# Reading substitutions in an antibody against a putative C1-family regulator

The starting design is an antibody Fv modelled against a putative C1-family regulator from Enterobacteriaceae, with the heavy chain supplying most of the interface.

Starting design: VH: EVQLVESGGGLVQPGGSLRLSCAASGFLSNIASIHWVRQAPGKGLEWVASISLVLGETYYADSVKGRFTISADTSKNTAYLQMNSLRAEDTAVYYCARPSPYRGRANAFKYWGQGTLVTVSS VL: DIQMTQSPSSLSASVGDRVTITCRASQSIHSFLAWYQQKPGKAPKLLIYSADNLQSGVPSRFSGSRSGTDFTLTISSLQPEDFATYYCQQVLVRPRSRRTFGQGTKVEIK

Target, possibly one domain of the protein: MNLGEYLHHSRITQKDFAEIVGVTQGMVSHVITGRAKLTGGKVLRWCEATGWVVTPHEIDSSTYPNPTDGIPVDYQANTQPTLGVDS

Computed backbone of the complex, before any changes:
Amino acid sequence: MNLGEYLHHSRITQKDFAEIVGVTQGMVSHVITGRAKLTGGKVLRWCEATGWVVTPHEIDSSTYPNPTDGIPVDYQANTQPTLGVDS
Amino acid sequence: EVQLVESGGGLVQPGGSLRLSCAASGFLSNIASIHWVRQAPGKGLEWVASISLVLGETYYADSVKGRFTISADTSKNTAYLQMNSLRAEDTAVYYCARPSPYRGRANAFKYWGQGTLVTVSS
Amino acid sequence: DIQMTQSPSSLSASVGDRVTITCRASQSIHSFLAWYQQKPGKAPKLLIYSADNLQSGVPSRFSGSRSGTDFTLTISSLQPEDFATYYCQQVLVRPRSRRTFGQGTKVEIK
């Protein structure tokens, strides 16, 4: 799920998400549209803030070229958001 | 499937030190985060410390900041809480806790150990 | 910091009663709230995640709801095994955020 889809489904505004991750609303908009790139470890901070529903690949496919790149191993085995229960 | 076992609790004098361990077993080999929560006798739950192994970052409650250090040894699937300069108000059962491995559920603590009692008394 | 104010601190109810426990967050936490049940001498057990999602294996008489910064845990028909203390927890993940618990609500049968 990309960041724009996550915010829509979670009913979190870009302004609200910007506050959660400590940036401006404009920065969130630019990352969603591909007009800006996150630097350093910020991709992982944003993904962790979404509970790994948004993957590093979905934010920055040039740094994380494979769909599971940067995802903690525990969450790679459980990649079915909202479709299953624990077990 | 995931089992958490705390150890290292006991009786210690004020100003003393103690190190708690949280051993994990089961299918979780790379842990994204580990958390310590304490409960004073007859009192509620209080978050103490967290470590994000993904970000390499640690977080502490104000009541323990500067005295407690959370760490992890991923090769042993074990987290630690080093507690220094202990005070009577640190007396509690200490739990380790971990979130569910399902994406979108990572914020809630699904797995808890049984707790280890720390008593700080003369 | 985000404070969680839980009420009531205790309540007494009969088997079959509808029980309602509330938590208020001092700031918006969206749906980043969990509910736990704790029985004496036991670790907490996760009941509800994301404000209103029932954890697997939890009876359907438990439900959660959100209205703004007000969160509610409801037990539709209290059973003898529901005698416990209940905690809410804000679980909003942001830089240097705490994961603050409410003070708890003790539910006593009769």

Numbering runs sequentially along each chain, not by an antibody scheme. Heavy-chain CDR-H2 lies against the target helix bearing Leu44, Arg45 and Glu48. CDR-H1 meets target Pro72 to Tyr75, while CDR-H3 reaches from Gly51 to the target's C-terminal tail. The light chain covers target Ile12, Asp16 and Ile20.

All structures and binding outcomes here come from computation, and none has been measured. Each trial is compared with the baseline, the best design so far.

## Trial 1

What does heavy-chain Ser29Leu + Asn30His do?

It scores below the baseline and is dropped. Ser29 only grazes target Val73 and Asp74, while Asn30 rests against Val73. The variant cannot be placed reliably, so contacts do not explain the decline.

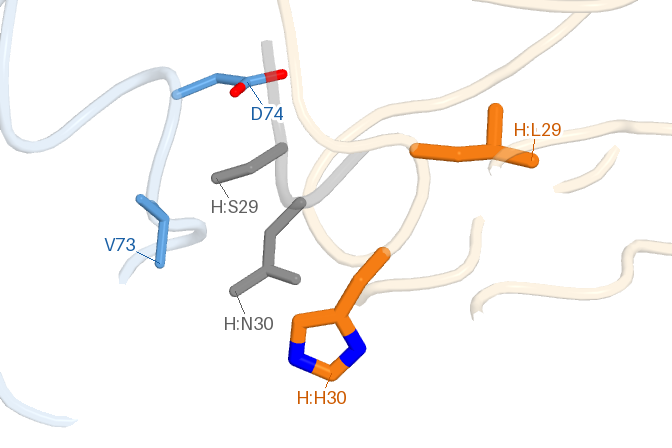
Heavy-chain Ser29Leu + Asn30His is overlaid on the earlier pose near target Val73 and Asp74, with old side chains gray, new ones orange and target residues blue. These views use one predicted model apiece and draw its polar contacts as dashes; only those that persist from model to model count as bonds in the text.

## Trial 2

How does heavy-chain Ser52His + Arg105Phe fare?

Computed binding goes down sharply, and the baseline stays. Ser52 hydrogen-bonds to target Glu48, and Arg105 forms a salt bridge with target Asp86. Histidine may crowd the first site and phenylalanine cannot pair charges, but without a dependable model of the variant these explanations are inferences.

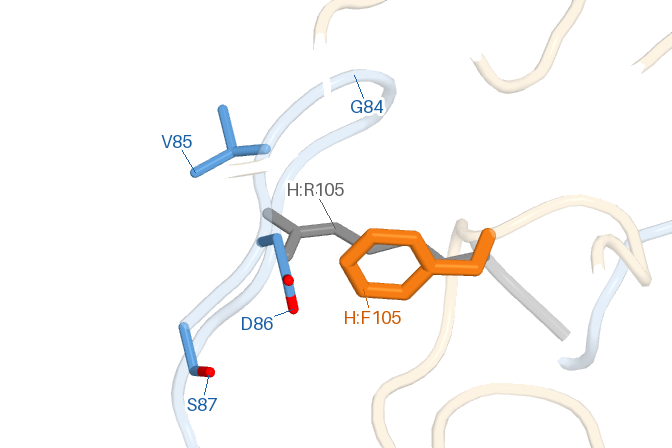
Heavy-chain Arg105Phe is shown beside target Gly84 to Ser87.

## Trial 3

What follows from heavy-chain Leu55Asp + Gly104Asn with light-chain Ser56Phe?

The set is predicted to destabilize the complex greatly and is discarded. Heavy-chain Leu55 lies against target Leu44, Arg45 and Glu48, and heavy-chain Gly104 shares a backbone hydrogen bond with target Gly51. Light-chain Ser56 merely brushes target Asp86. The variant's position is uncertain, but aspartate could repel Glu48, and asparagine could hinder the close backbone approach.

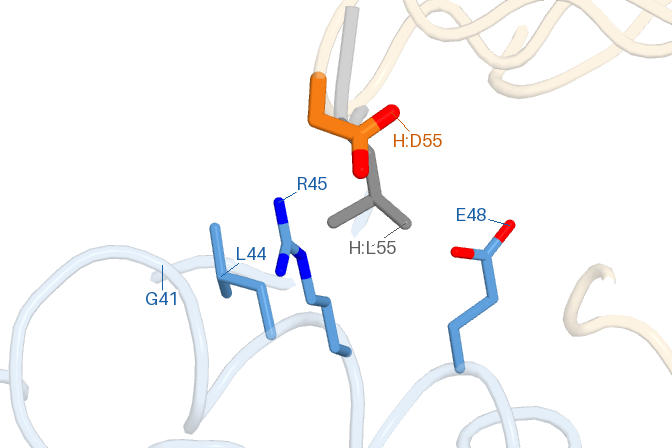
Heavy-chain Leu55Asp appears with target Leu44, Arg45 and Glu48.

## Trial 4

Where does heavy-chain Ser29Ile + Tyr102Leu land?

It scores far below the baseline and is not kept. Ser29 has little contact to lose, whereas Tyr102 leans on target Asn78 and Asp86. Leucine may suit those polar neighbours poorly, though no trustworthy pose emerges and either substitution could be responsible.

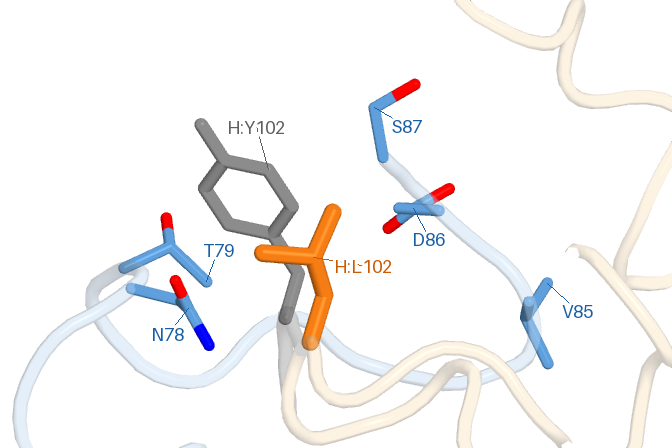
Heavy-chain Tyr102Leu is drawn near target Asn78, Thr79 and Asp86.

## Trial 5

What is the effect of heavy-chain Ser52Gly + Val54Thr + Leu55Arg?

Computed binding goes down steeply, leaving the baseline in place. Glycine removes the hydroxyl available to target Glu48. Threonine adds polarity where Val54 meets target Leu44, Trp52 and Pro72, and arginine brings positive charge to a position beside target Arg45. Any of these could matter, but the variant has no reliable pose to inspect.

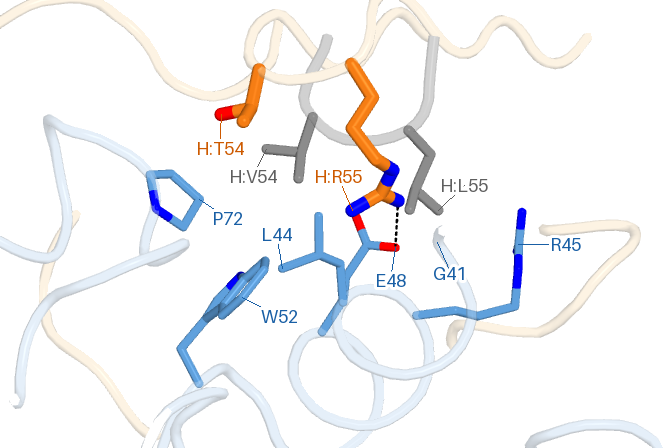
Heavy-chain Val54Thr + Leu55Arg is shown with target Leu44, Arg45, Glu48 and Trp52.

## Trial 6

How does heavy-chain Tyr102Lys + Arg103Asn compare?

It scores below the baseline and is set aside. Tyr102 contacts target Asn78 and Asp86, while Arg103 stretches along target Trp52, Tyr75 and Thr79. Asparagine may be too short to cover that surface, although the new contacts cannot be established.

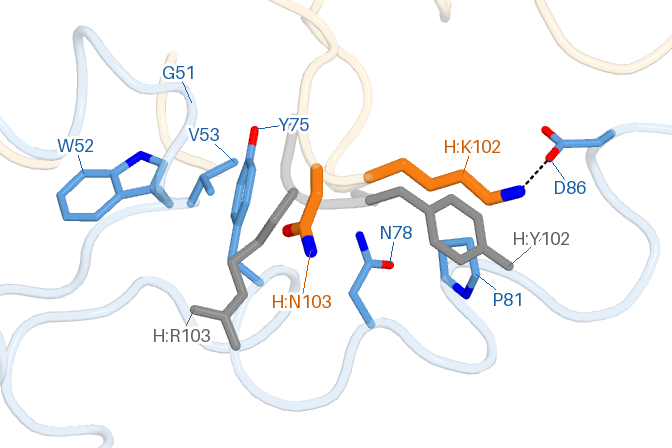
Heavy-chain Tyr102Lys + Arg103Asn appears among target Trp52, Tyr75, Asn78 and Asp86.

## Trial 7

What happens with heavy-chain Leu28Pro + Gly104Ala and light-chain Arg94Leu?

The combination is predicted to destabilize the complex and is dropped. In the baseline, heavy-chain Leu28 touches target Asp74, heavy-chain Gly104 bonds to the backbone of target Gly51, and light-chain Arg94 rests on target Ile20. Position 104 may need glycine, but simultaneous changes and an uncertain pose leave that unproven.

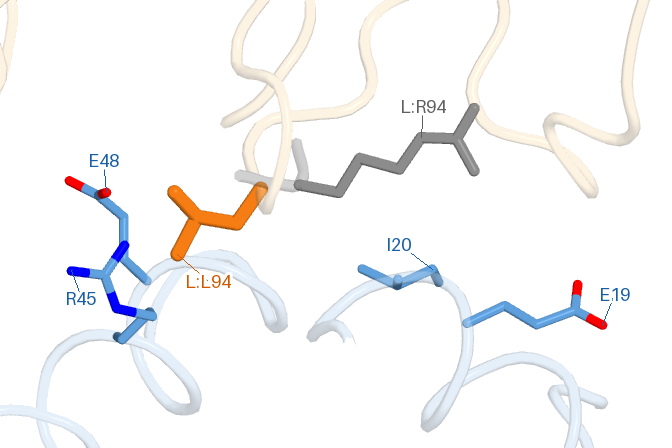
Light-chain Arg94Leu is drawn with target Glu19, Ile20, Arg45 and Glu48.

## Trial 8

How does heavy-chain Ala32Pro + Tyr102Ser fare?

It scores above the baseline, and both substitutions are carried forward. Pro32 sits against target Pro72 and Tyr75 as alanine did, and its ring may steady the loop. Ser102 gives up tyrosine's packing and only skims target Tyr75 and Asn78.

Elsewhere in the heavy chain, Asn30 gains a backbone hydrogen bond with target Asp74 and Arg103 reaches target Pro81. Leu28 and Pro101 ease away from Asp74, and Ala106 from target Gly51. The benefit may come from the loops resettling, with neither substitution isolated as the cause.

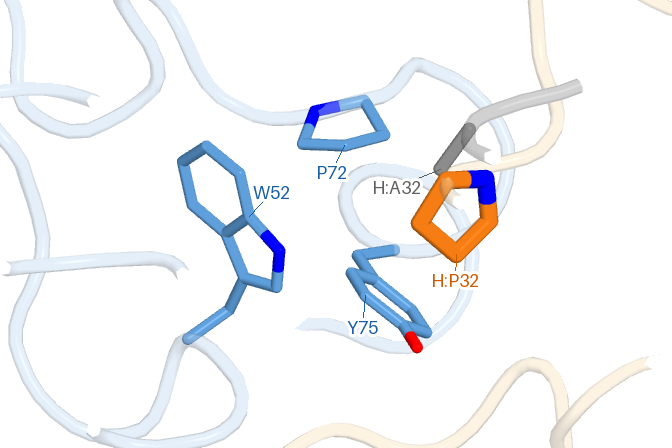
Heavy-chain Ala32Pro is shown beside target Trp52, Pro72 and Tyr75.

## Trial 9

What comes of heavy-chain Ser100Gly + Asn107His with light-chain His30Tyr?

Computed binding goes up, and all three join the baseline. Heavy-chain Gly100 keeps the backbone hydrogen bond to target Tyr75, which needs no side chain. Where Asn107 hardly reached target Gly51, histidine packs against it and hydrogen-bonds to the backbone of target Ala49. Neighbouring heavy-chain Ala106 also settles onto Gly51 and Tyr75.

Light-chain Tyr30 retains contact with target Ile12 and Asp16 and adds a hydrogen bond to Asp16. Both larger side chains plausibly help by reaching polar partners.

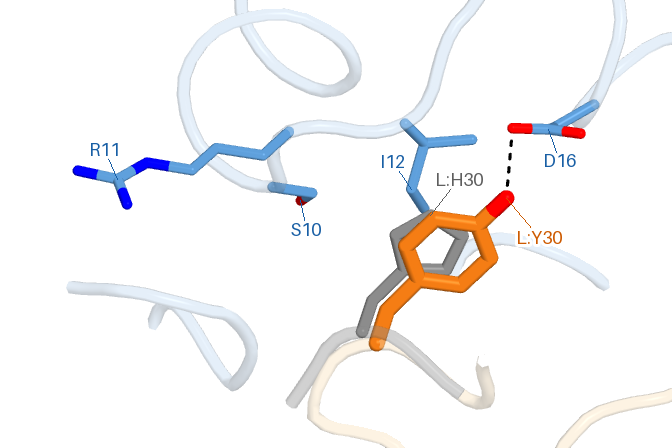
Light-chain His30Tyr appears with target Ile12 and Asp16.

## Trial 10

What does heavy-chain Asn30Phe + Tyr59Arg + Pro101Asn do?

It is predicted to destabilize the complex, so the baseline stands. Phe30 loses the backbone hydrogen bonds to target Val73 and Asp74. Arg59 puts a like charge near target Arg45, which tyrosine only brushed, and heavy-chain Ala106 slips off target Tyr75. These costs seem to outweigh Asn101's closer packing against Asp74 and its new backbone hydrogen bond to target Asn78.

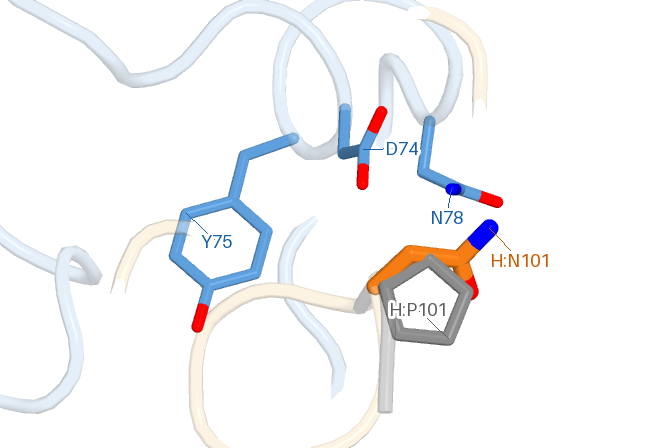
Heavy-chain Pro101Asn is drawn near target Asp74, Tyr75 and Asn78.

## Trial 11

Where does heavy-chain Asn30Lys + Gly100Ser with light-chain Ser31Asn land?

It scores below the baseline and is not kept. Heavy-chain Lys30 still touches target Val73 and bonds to the backbone of target Asp74, but loses the backbone bond to Val73. Heavy-chain Ser100 preserves the bond to target Tyr75, and neighbouring Pro101 gains contact with Asp74. Light-chain position 31 has no lasting contact either way. These small shifts do not clearly explain the result.

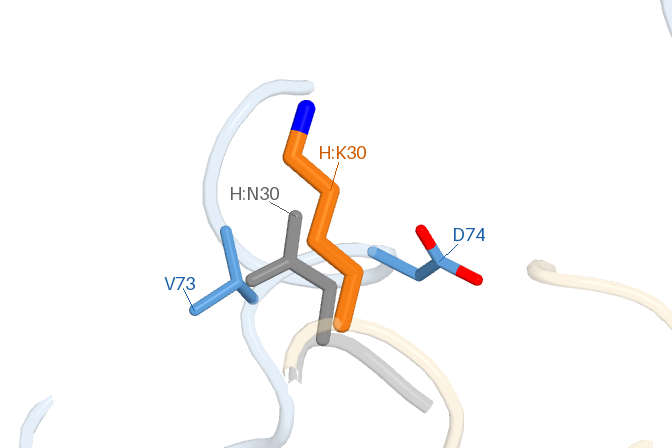
Heavy-chain Asn30Lys is shown with target Val73 and Asp74.

## Trial 12

What is the effect of heavy-chain Leu55His + Pro101Glu?

Computed binding goes down sharply, and the pair is discarded. His55 gains a hydrogen bond to target Glu48 but loses leucine's contact with target Leu44, suggesting that nonpolar packing matters more here. Glu101, like proline, scarcely meets target Asp74 and Tyr75, and its charge may be unwelcome near the aspartate. Heavy-chain Asn30 also loses its hold on target Val73 and Asp74.

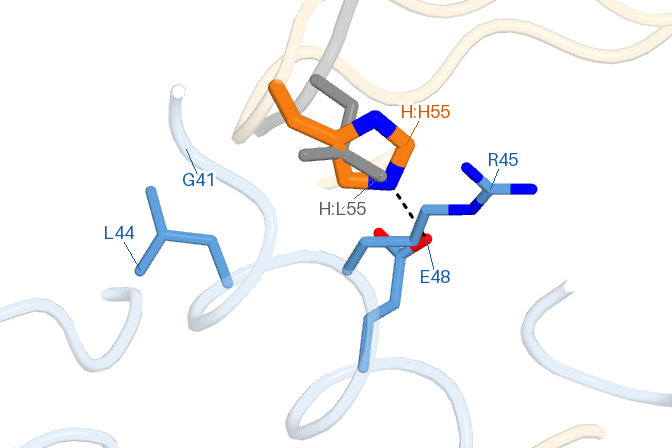
Heavy-chain Leu55His appears beside target Leu44, Arg45 and Glu48.

## Trial 13

How does heavy-chain Pro101Arg + Arg105Glu compare?

The pair is predicted to stabilize the complex and enters the baseline. Arg101 replaces a marginal contact with a salt bridge to target Asp74 and a backbone hydrogen bond to target Asn78. Arg105 by now only grazes target Thr82, and glutamate makes no lasting contact. Heavy-chain His107 loses its bond to target Ala49. The new charge pair is the likeliest benefit, though it is not tested alone.

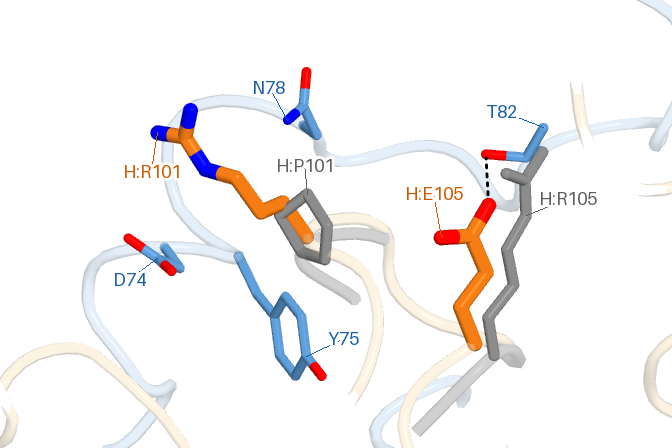
Heavy-chain Pro101Arg + Arg105Glu is drawn with target Asp74, Tyr75, Asn78 and Thr82.

## Trial 14

What follows from heavy-chain Glu57Gln + Arg103Met with light-chain Ser56Arg?

The variant scores far below the baseline and is dropped. Neutral heavy-chain Gln57 loses the salt bridge to target Arg45. Heavy-chain Met103 still covers target Trp52 and Tyr75 and adds Ile71, but gives up arginine's packing and hydrogen bond at target Thr79. Nonpolar contact apparently cannot replace these polar links.

Light-chain position 56 stays out of steady contact, while light-chain Tyr49 and Arg94 lose target Thr82 and Ile20, respectively.

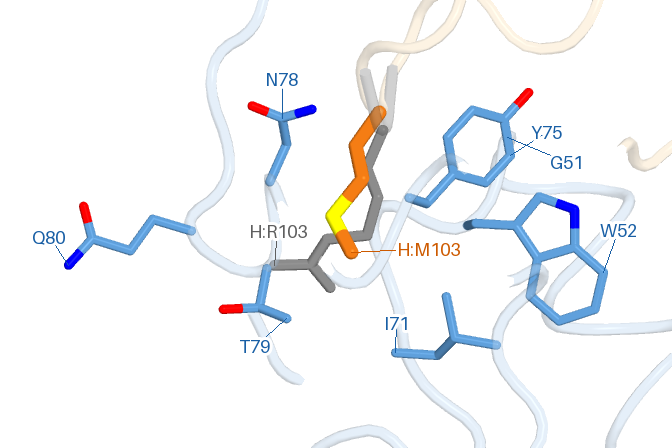
Heavy-chain Arg103Met is shown among target Trp52, Ile71, Tyr75 and Thr79.

## Trial 15

What happens with heavy-chain Asn30Lys + Glu105Arg?

Computed binding goes down, so the baseline stays. Lys30 preserves asparagine's contacts with target Val73 and Asp74, and Arg105 reaches target Thr82 and Asp86, which glutamate did not. However, heavy-chain Arg101 loses its salt bridge to Asp74, and heavy-chain Leu55 loses contact with target Glu48. Contact with the tail seems a poor exchange for these.

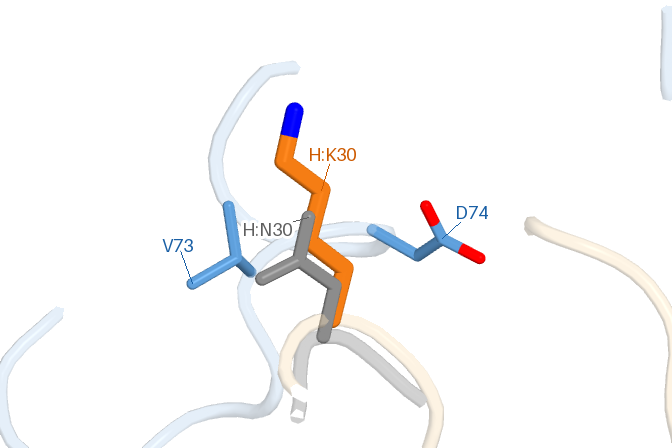
Heavy-chain Asn30Lys appears next to target Val73 and Asp74.

## Trial 16

How does heavy-chain Asn30Ser + Val54Pro fare?

It scores about level with the baseline and is not adopted. Ser30 keeps the packing against target Val73 and the backbone bond to target Asp74, but not the bond to Val73. Pro54 holds target Trp52 while losing Leu44. Gains elsewhere may compensate: heavy-chain His107 bonds to the backbone of target Gly51, and light-chain Val93 meets target Glu48.

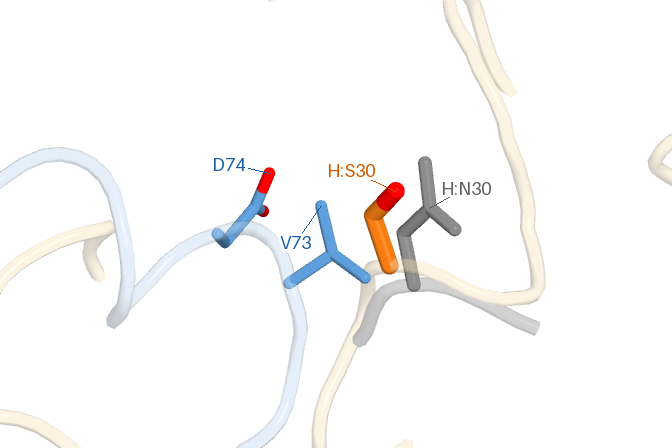
Heavy-chain Asn30Ser is drawn beside target Val73 and Asp74.

## Trial 17

What does heavy-chain Asn30Ser + Phe109Met do?

Computed binding is essentially unchanged, and the baseline stands. Ser30 reproduces asparagine's contacts with target Val73 and Asp74, consistent with bonds made through the backbone. Neither residue at position 109 steadily touches the target. New hydrogen bonds from heavy-chain Arg103 and light-chain Tyr49 to target Thr82 bring no evident benefit.

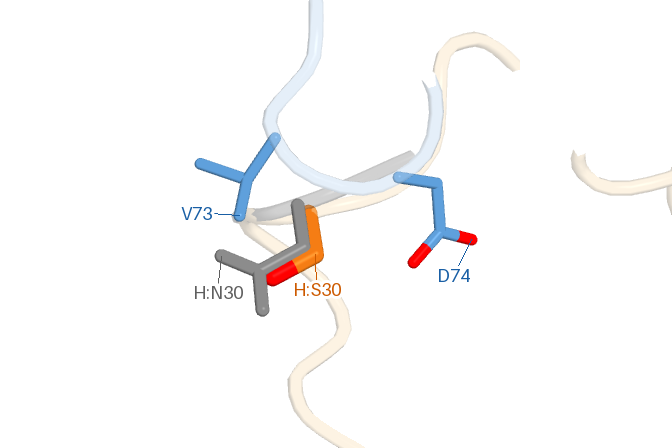
Heavy-chain Asn30Ser is shown near target Val73 and Asp74.

## The resulting design

The best design comes from trial 13. It scores far above the start, and its interface is predicted with confidence. It carries heavy-chain Ala32Pro + Ser100Gly + Pro101Arg + Tyr102Ser + Arg105Glu + Asn107His and light-chain His30Tyr.

Final design: VH: EVQLVESGGGLVQPGGSLRLSCAASGFLSNIPSIHWVRQAPGKGLEWVASISLVLGETYYADSVKGRFTISADTSKNTAYLQMNSLRAEDTAVYYCARPGRSRGEAHAFKYWGQGTLVTVSS VL: DIQMTQSPSSLSASVGDRVTITCRASQSIYSFLAWYQQKPGKAPKLLIYSADNLQSGVPSRFSGSRSGTDFTLTISSLQPEDFATYYCQQVLVRPRSRRTFGQGTKVEIK

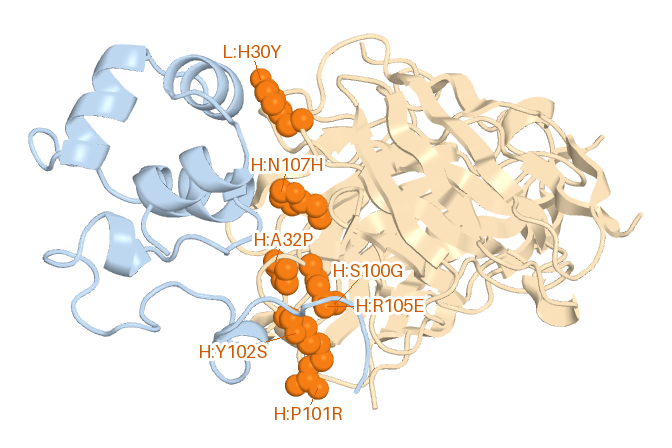
The whole final complex shows the target in pale blue and the binder in pale orange, with side chains that differ from the start as orange spheres.

## What this target wants from a binder

Because substitutions come in groups, the preferences at single positions are inferences. The predictions favor complementary charges: heavy-chain Arg98 and Arg101 at target Asp74, and heavy-chain Glu57 at target Arg45. Nearby, they favor small, polar heavy-chain Ser52 at target Glu48, and nonpolar heavy-chain residues 54 and 55 over target Leu44 and Trp52.

Around target Tyr75 and Gly51, the favored heavy chain combines compact Pro32, Gly100, Ser102, Gly104 and Ala106 with Arg103 and His107, which both pack and hydrogen-bond to the target backbone. Heavy-chain position 30 bonds through its own backbone and accepts asparagine or serine. On the light chain, aromatic Tyr30 and Phe32 cover target Ile12, while Leu92 and Arg94 lie against target Ile20.

The predictions argue against charged or polar replacements for heavy-chain Leu55, any side chain at heavy-chain 104, and large residues at heavy-chain 29 or 30. They also disfavor placing like charges beside target Arg45 or Asp74, or giving up either residue's salt bridges for extra packing elsewhere.